Mutating a minibinder against a Yokenella regensburgei toxin

The target was a toxin from the bacterium Yokenella regensburgei, or possibly one domain of it. Its site comprised a strand near the N terminus and the neighbouring helices and strand.

Target sequence: MDAIFVELPPFERSRALYLSDERFRELQIVLLQNPHAGEVIQHTGGLRKLRFKDVMRGKGTHGGLRIIYYWWQQRMQFLLFTLYNKNEMTDLTKEQCQVLAQLLRQRVRGL

Starting minibinder, 70 residues: QPITKEEALEIAKKVAERHSDVFKPDENTKYEVKEEEDGSWLVIVTRSDGKKLFVGISKNGKVITLYQRR

This is the structural model for those sequences.
Amino acid sequence: MDAIFVELPPFERSRALYLSDERFRELQIVLLQNPHAGEVIQHTGGLRKLRFKDVMRGKGTHGGLRIIYYWWQQRMQFLLFTLYNKNEMTDLTKEQCQVLAQLLRQRVRGL
Amino acid sequence: QPITKEEALEIAKKVAERHSDVFKPDENTKYEVKEEEDGSWLVIVTRSDGKKLFVGISKNGKVITLYQRR
Repeated sequence: MDAIFVELPPFERSRALYLSDERFRELQIVLLQNPHAGEVIQHTGGLRKLRFKDVMRGKGTHGGLRIIYYWWQQRMQFLLFTLYNKNEMTDLTKEQCQVLAQLLRQRVRGL
Repeated sequence: QPITKEEALEIAKKVAERHSDVFKPDENTKYEVKEEEDGSWLVIVTRSDGKKLFVGISKNGKVITLYQRR
């Protein structure tokens, strides 16, 4: 599949804290195999939350990651909005979802 | 039939062209081609404004990763 991964600023900032380049490559493989792997987040215009295990080989003590993304099929783009560790945050707040939803509208509609 | 360094570079240029709405090389764009331990290639394309495109290519010429960073 010839799809491109585009990091939005919140994802870029969080990725540096949680994902090695090798683990990021593994995330890309998962999404390329199943772009709909993440669960749709209601009222966001189609953002998805993927549960992604941040486990080094042989080390099972890390908490899971949550990847917030959009599959823009028309442009063959994965828009990577943000990520967080489940140990630091249970879920996005309503305000955070609203901000991300606005970011999606601006990116997809060019506004 | 493993691809060469030059073939990996050409594949990366063609892929960038397909996604020019996301990443469009400029006149000062630099290309760095690295061979990985497993025979795959990583092509790093850096624009003058610092934006980067990363193209991972299998030893057989299949694009296996593709992402942009700022």

All structures and outcomes here were computed, and none was checked by experiment.

In the starting model, the binder's fourth strand paired with the target's N-terminal strand through backbone hydrogen bonds from L66 and Q68 to target F5. On the binder's first helix, H19 and V22 lay against target I4, while R18 and D21 formed salt bridges with target D2 and R75, respectively. Each variant was made from the current lead, the best design so far, and compared with it. All mutations were in the binder.

1. V22I was expected to hurt binding greatly. Valine had nestled against target I4, V6 and Q77, whereas the isoleucine variant could not be placed reliably. Isoleucine is only one carbon larger, which suggested a closely fitted space. The starting design remained the current lead.

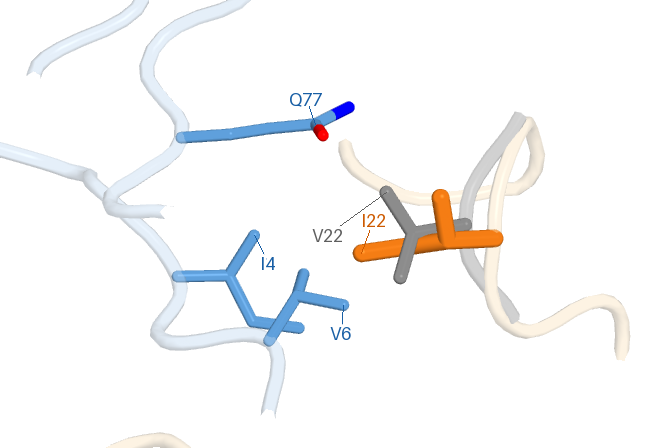
V22I beside target I4, V6 and Q77, with the old side chain in gray, the new one in orange and target residues in blue. The close-ups each come from a single predicted structure, whose polar contacts are dashed; only those that persist from model to model count as bonds in the text.

2. Together, L66T and Q68H were expected to help. The binder shifted, and both fourth-strand positions gave up their backbone bonds to target F5. T66 instead touched target E7 and F24 and hydrogen-bonded to Q28, while binder H68 met target E7 and hydrogen-bonded to E12. Polar side chains may have suited these polar neighbours, though neither mutation was tested alone. This variant became the current lead.

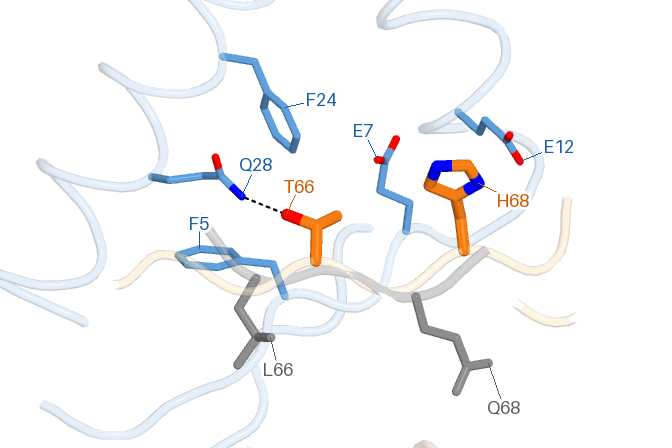
L66T and Q68H, with the old binder laid onto the new pose, beside target F5, E7, E12, F24 and Q28.

3. G56Y, in the third strand, was expected to help. Glycine had made no lasting contact, but tyrosine rested against target R25, plausibly offering the long arginine a broad surface. The binder moved again: T65 gained a hydrogen bond to target Q28, and T66 settled against target I4. Y56 was carried forward.

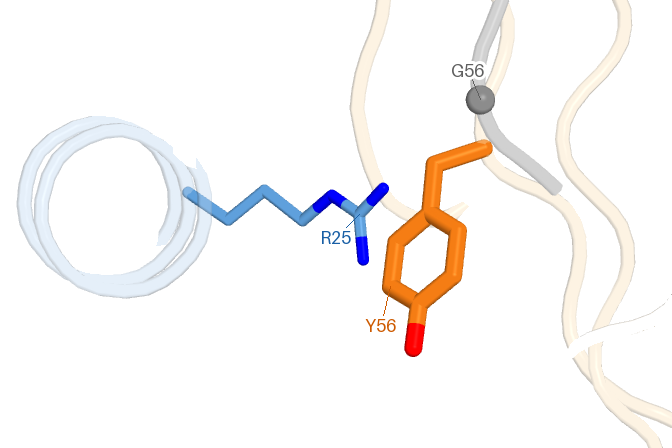
G56Y beside target R25.

4. Combining S20A, E37D and L42E left expected binding about the same. These positions, in the first helix, a loop and the second strand, had no persistent contact with the target before or after, which probably explained the indifference. The mutations were not kept.

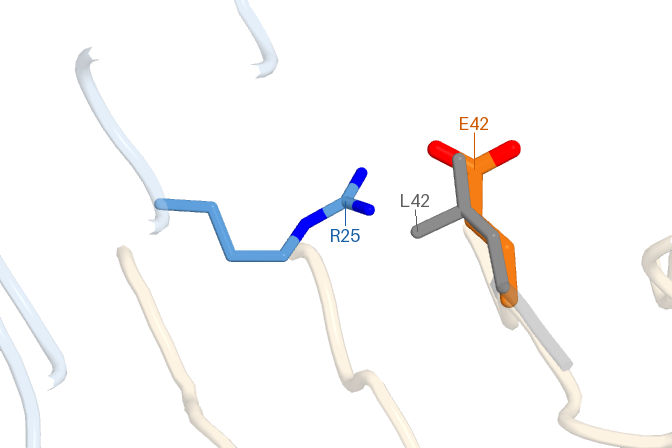
L42E shown with target R25.

5. V22Q with Y56R was expected to hurt severely. Glutamine hydrogen-bonded to target Q77 and R107 but abandoned valine's contacts with target I4 and V6. R56 still leaned on target R25, now pairing two positive charges. Lost hydrophobic packing, repulsion or both may have outweighed the new bonds, and the current lead stayed.

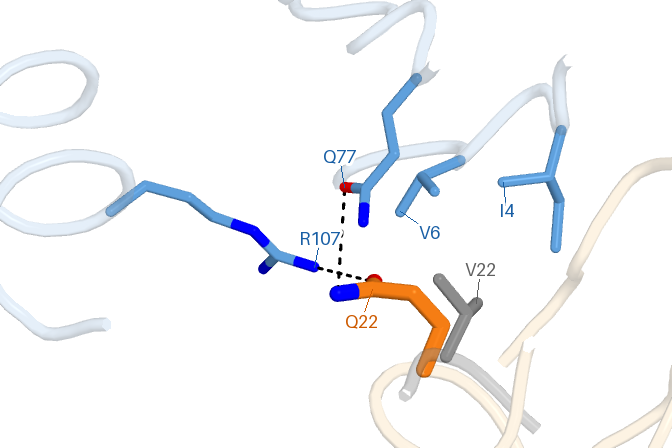
V22Q among target I4, V6, Q77 and R107.

6. The trio D21Q, V22L and T66I was expected to hurt. Binder Q21 lost the salt bridge to target R75 and the hydrogen bond to Q77. L22 still reached target I4 and V6 but not Q77, while I66 preserved threonine's contacts. Removing the charge and enlarging position 22 were both plausible costs. None of the three was retained.

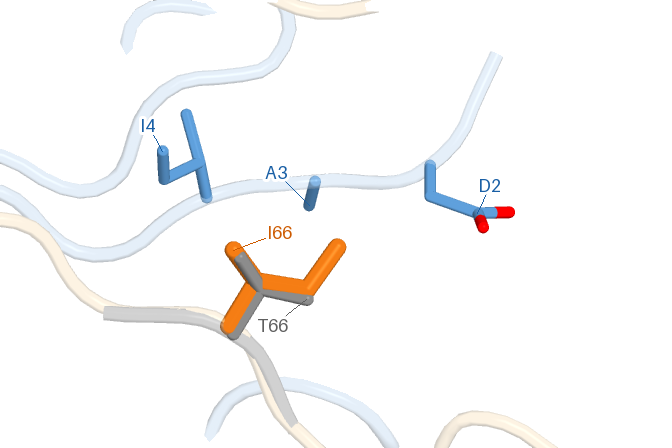
T66I beside target D2, A3 and I4.

7. For S48P with T66V, no real change in binding was expected. Loop position 48 stayed out of the interface, and valine, like threonine, touched target I4 and made the backbone bond to F5. The two side chains have similar shapes, so threonine's hydroxyl appeared dispensable in this pose. The current lead was unchanged.

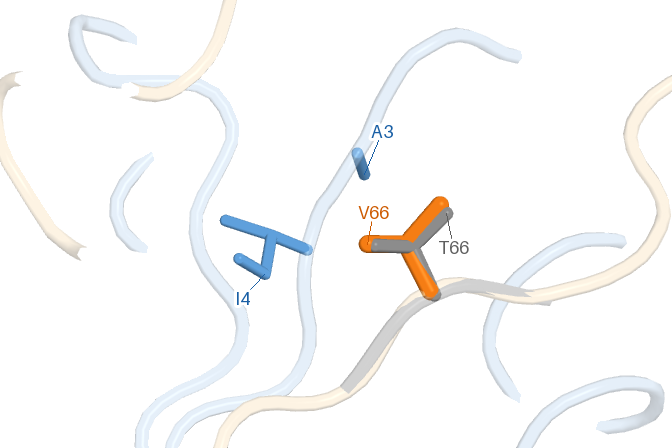
T66V beside target A3 and I4.

8. Y56K was expected neither to help nor to hurt. Lysine lay against target R25 despite their like charges, and binder T65 lost its hydrogen bond to target Q28. A long side chain could apparently substitute for the ring, and this tolerance of positive charge pointed to V22Q as the likelier problem in variant 5. Y56 stayed.

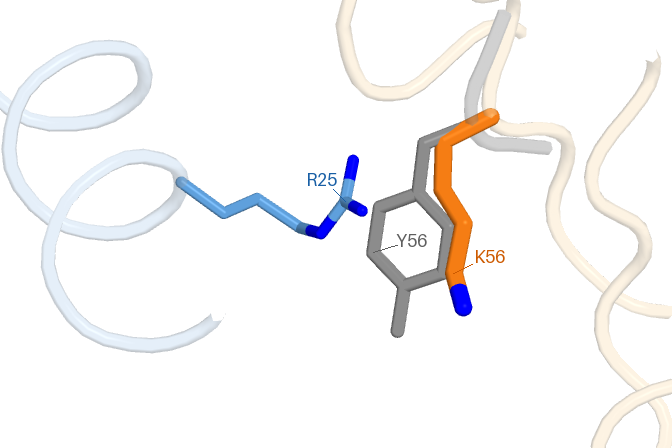
Y56K beside target R25.

9. Pairing H19Y with T66L was expected to hurt. Tyrosine kept histidine's contacts with target D2, A3 and I4 and added hydrogen bonds to the target backbone, while leucine matched threonine's contacts. However, binder D21 lost its hydrogen bond to target Q77, and V22 lost touch with target V6. The extra bulk may have nudged the first helix out of place. The pair was dropped.

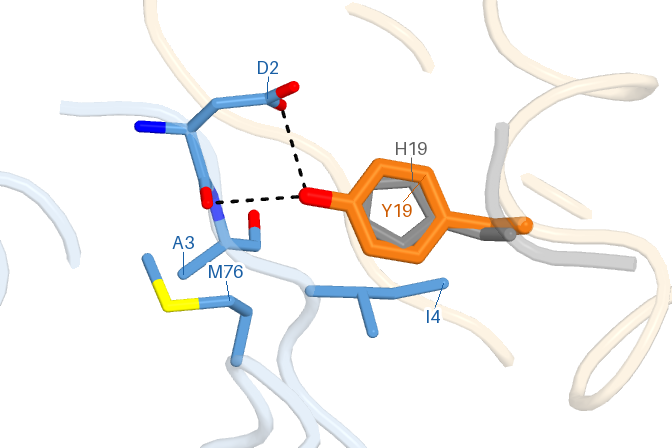
H19Y among target D2, A3, I4 and M76.

10. D21E and V22D were together expected to hurt a great deal. Both new acids formed salt bridges with target R75, and D22 hydrogen-bonded to target Q77, but valine's packing against target I4 and V6 disappeared. As in variant 5, polar bonds seemed a poor exchange for covering that hydrophobic patch. The current lead held.

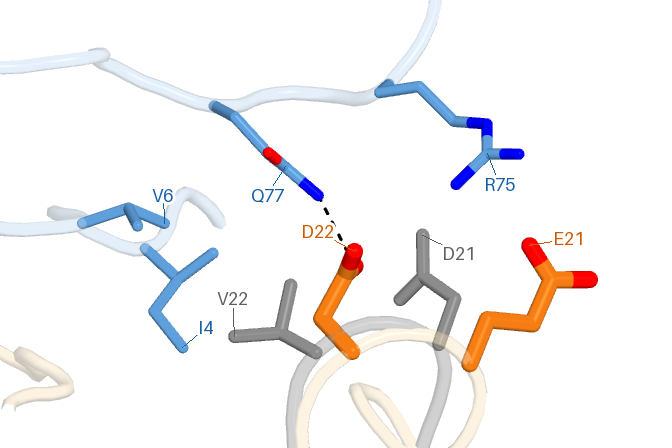
V22D and D21E near target I4, V6, R75 and Q77.

11. The combination of D21E, K24V and Y67H was expected to help. Glutamate kept the salt bridge to target R75 and also lay along that side chain, though the bond to target Q77 went. V24, in a binder loop, made no stable contact, and H67 touched target F5, F24 and Q28 as tyrosine had. Binder H68 gained a backbone bond to target E7, but so had it in variants 5, 6 and 10, so the contacts did not single out a cause. All three mutations entered the current lead.

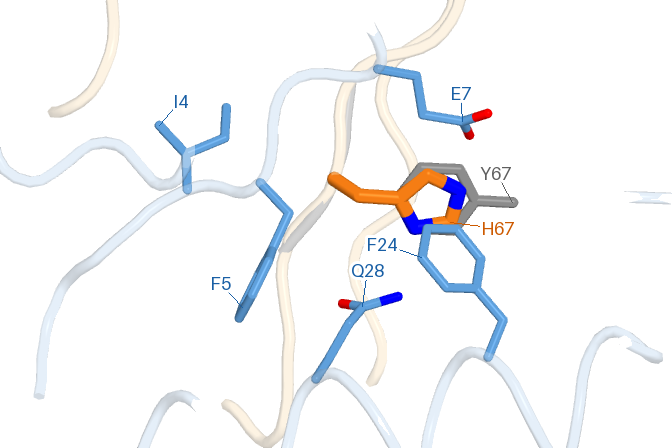
Y67H among target I4, F5, E7, F24 and Q28.

12. V22L, L42K and H67Y were jointly expected to hurt. Leucine retained valine's partners, K42 formed a salt bridge with the target's D21, and tyrosine added a contact with target E7. Meanwhile, binder H19 lost its hold on target D2. Larger residues at 22 or 67 may have disturbed the fit despite the added contacts, and the variant was set aside.

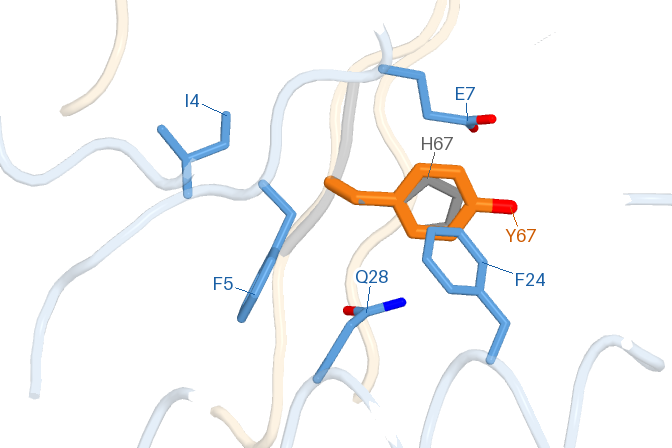
H67Y among target I4, F5, E7, F24 and Q28.

13. On its own, T66E was expected to hurt badly. Glutamate maintained the contact with target I4 and the backbone bond to F5, but brought negative charge close to target D2. Binder H19 also lost its contacts with target D2 and A3, suggesting that repulsion had unsettled this end of the site. T66 was retained.

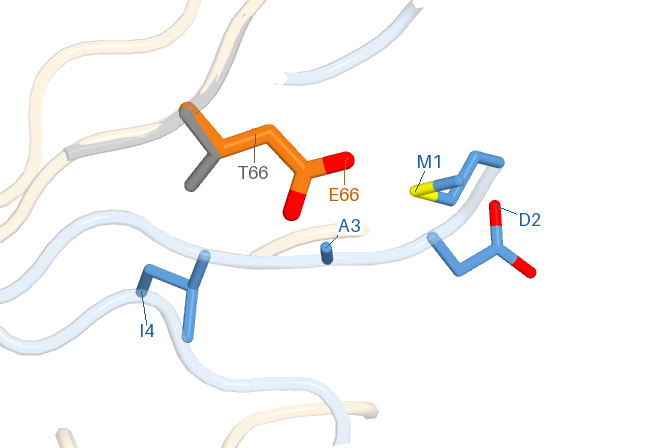
T66E beside target M1, D2, A3 and I4.

14. R18Y with H19E was expected to hurt greatly. Arginine had formed a salt bridge with target D2, and histidine a hydrogen bond to it. No dependable pose emerged for the variant, but removing a positive charge and adding a negative one near that aspartate was a likely cause. The current lead stood.

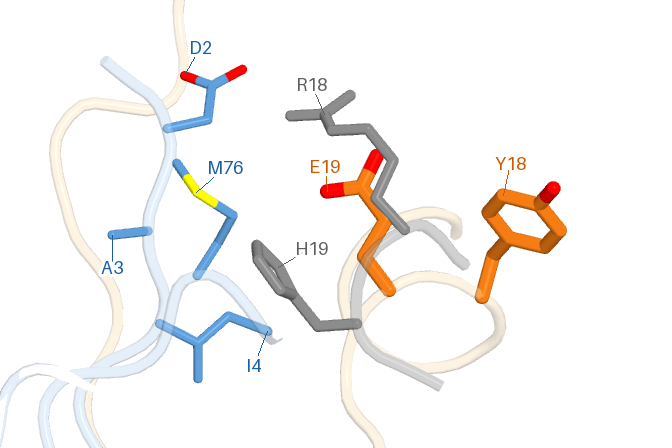
H19E and R18Y near target D2, A3, I4 and M76.

15. Introducing R18H and T66F was expected to hurt severely. The binder's placement became too uncertain to assign contacts. Histidine, shorter than arginine and mostly neutral, may have failed to pair with target D2, and phenylalanine may have crowded target I4. Neither mutation was kept.

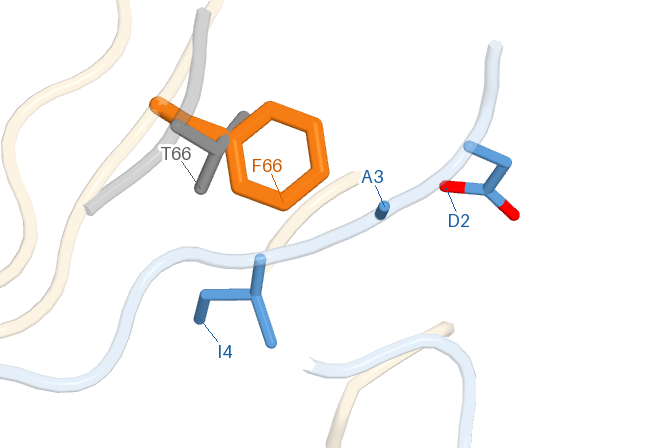
T66F beside target D2, A3 and I4.

16. H19Q, E36D and H68N were together expected to hurt substantially. Glutamine touched target I4 but no longer D2 or A3, and asparagine kept the backbone bond to target F5 but not the one to E7. Binder position 36, in the first strand, had only grazed target R25, so the other two mutations seemed likelier causes. The variant was discarded.

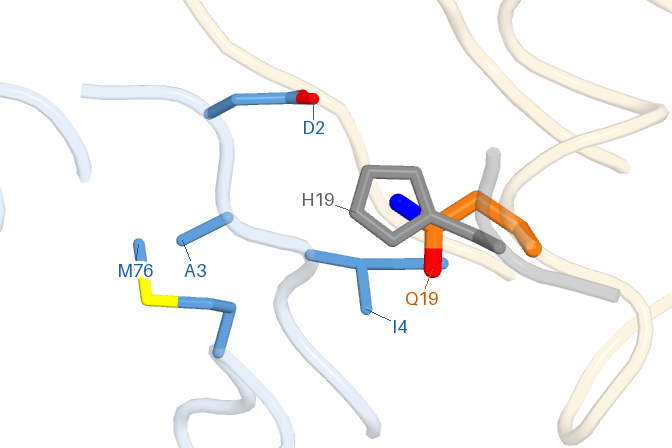
H19Q among target D2, A3, I4 and M76.

The best design overall was variant 11, carrying D21E, K24V, G56Y, L66T, Y67H and Q68H. Its interface was confidently modelled, and its predicted binding was far better than that of the starting design.

Final sequence: QPITKEEALEIAKKVAERHSEVFVPDENTKYEVKEEEDGSWLVIVTRSDGKKLFVYISKNGKVITTHHRR

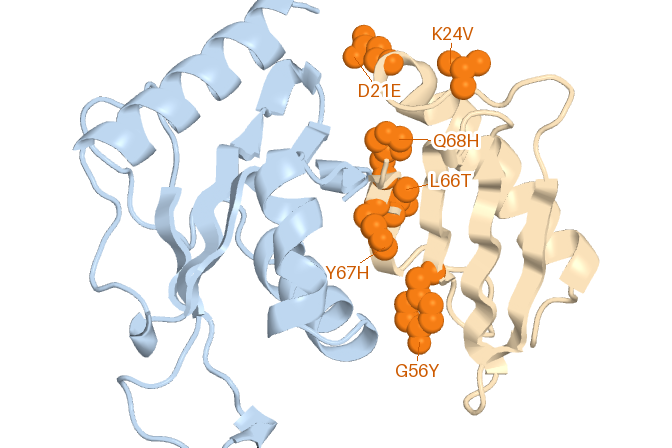
The whole final complex, with the target in pale blue, the binder in pale orange and side chains that differ from the start as orange spheres.

Against this target, the predictions favored an interface carried by the binder's first helix and fourth strand. On the helix, they preferred arginine at 18 and histidine at 19 facing target D2, an acid at 21 for target R75, and a compact valine at 22 against target I4 and V6. Every variant with a larger or polar residue at 22 fared worse, although only isoleucine was tested alone.

On the strand, they favored backbone pairing with target F5 and E7, with a small, uncharged threonine or valine at 66. Histidines at 67 and 68 were supported only in combination with other mutations. Nearby, position 56 benefited from a side chain able to reach target R25, with tyrosine and lysine about equal. The predictions argued against negative charge near target D2 and, less certainly, against bulky residues at 66 or new polar bonds gained at the expense of hydrophobic packing.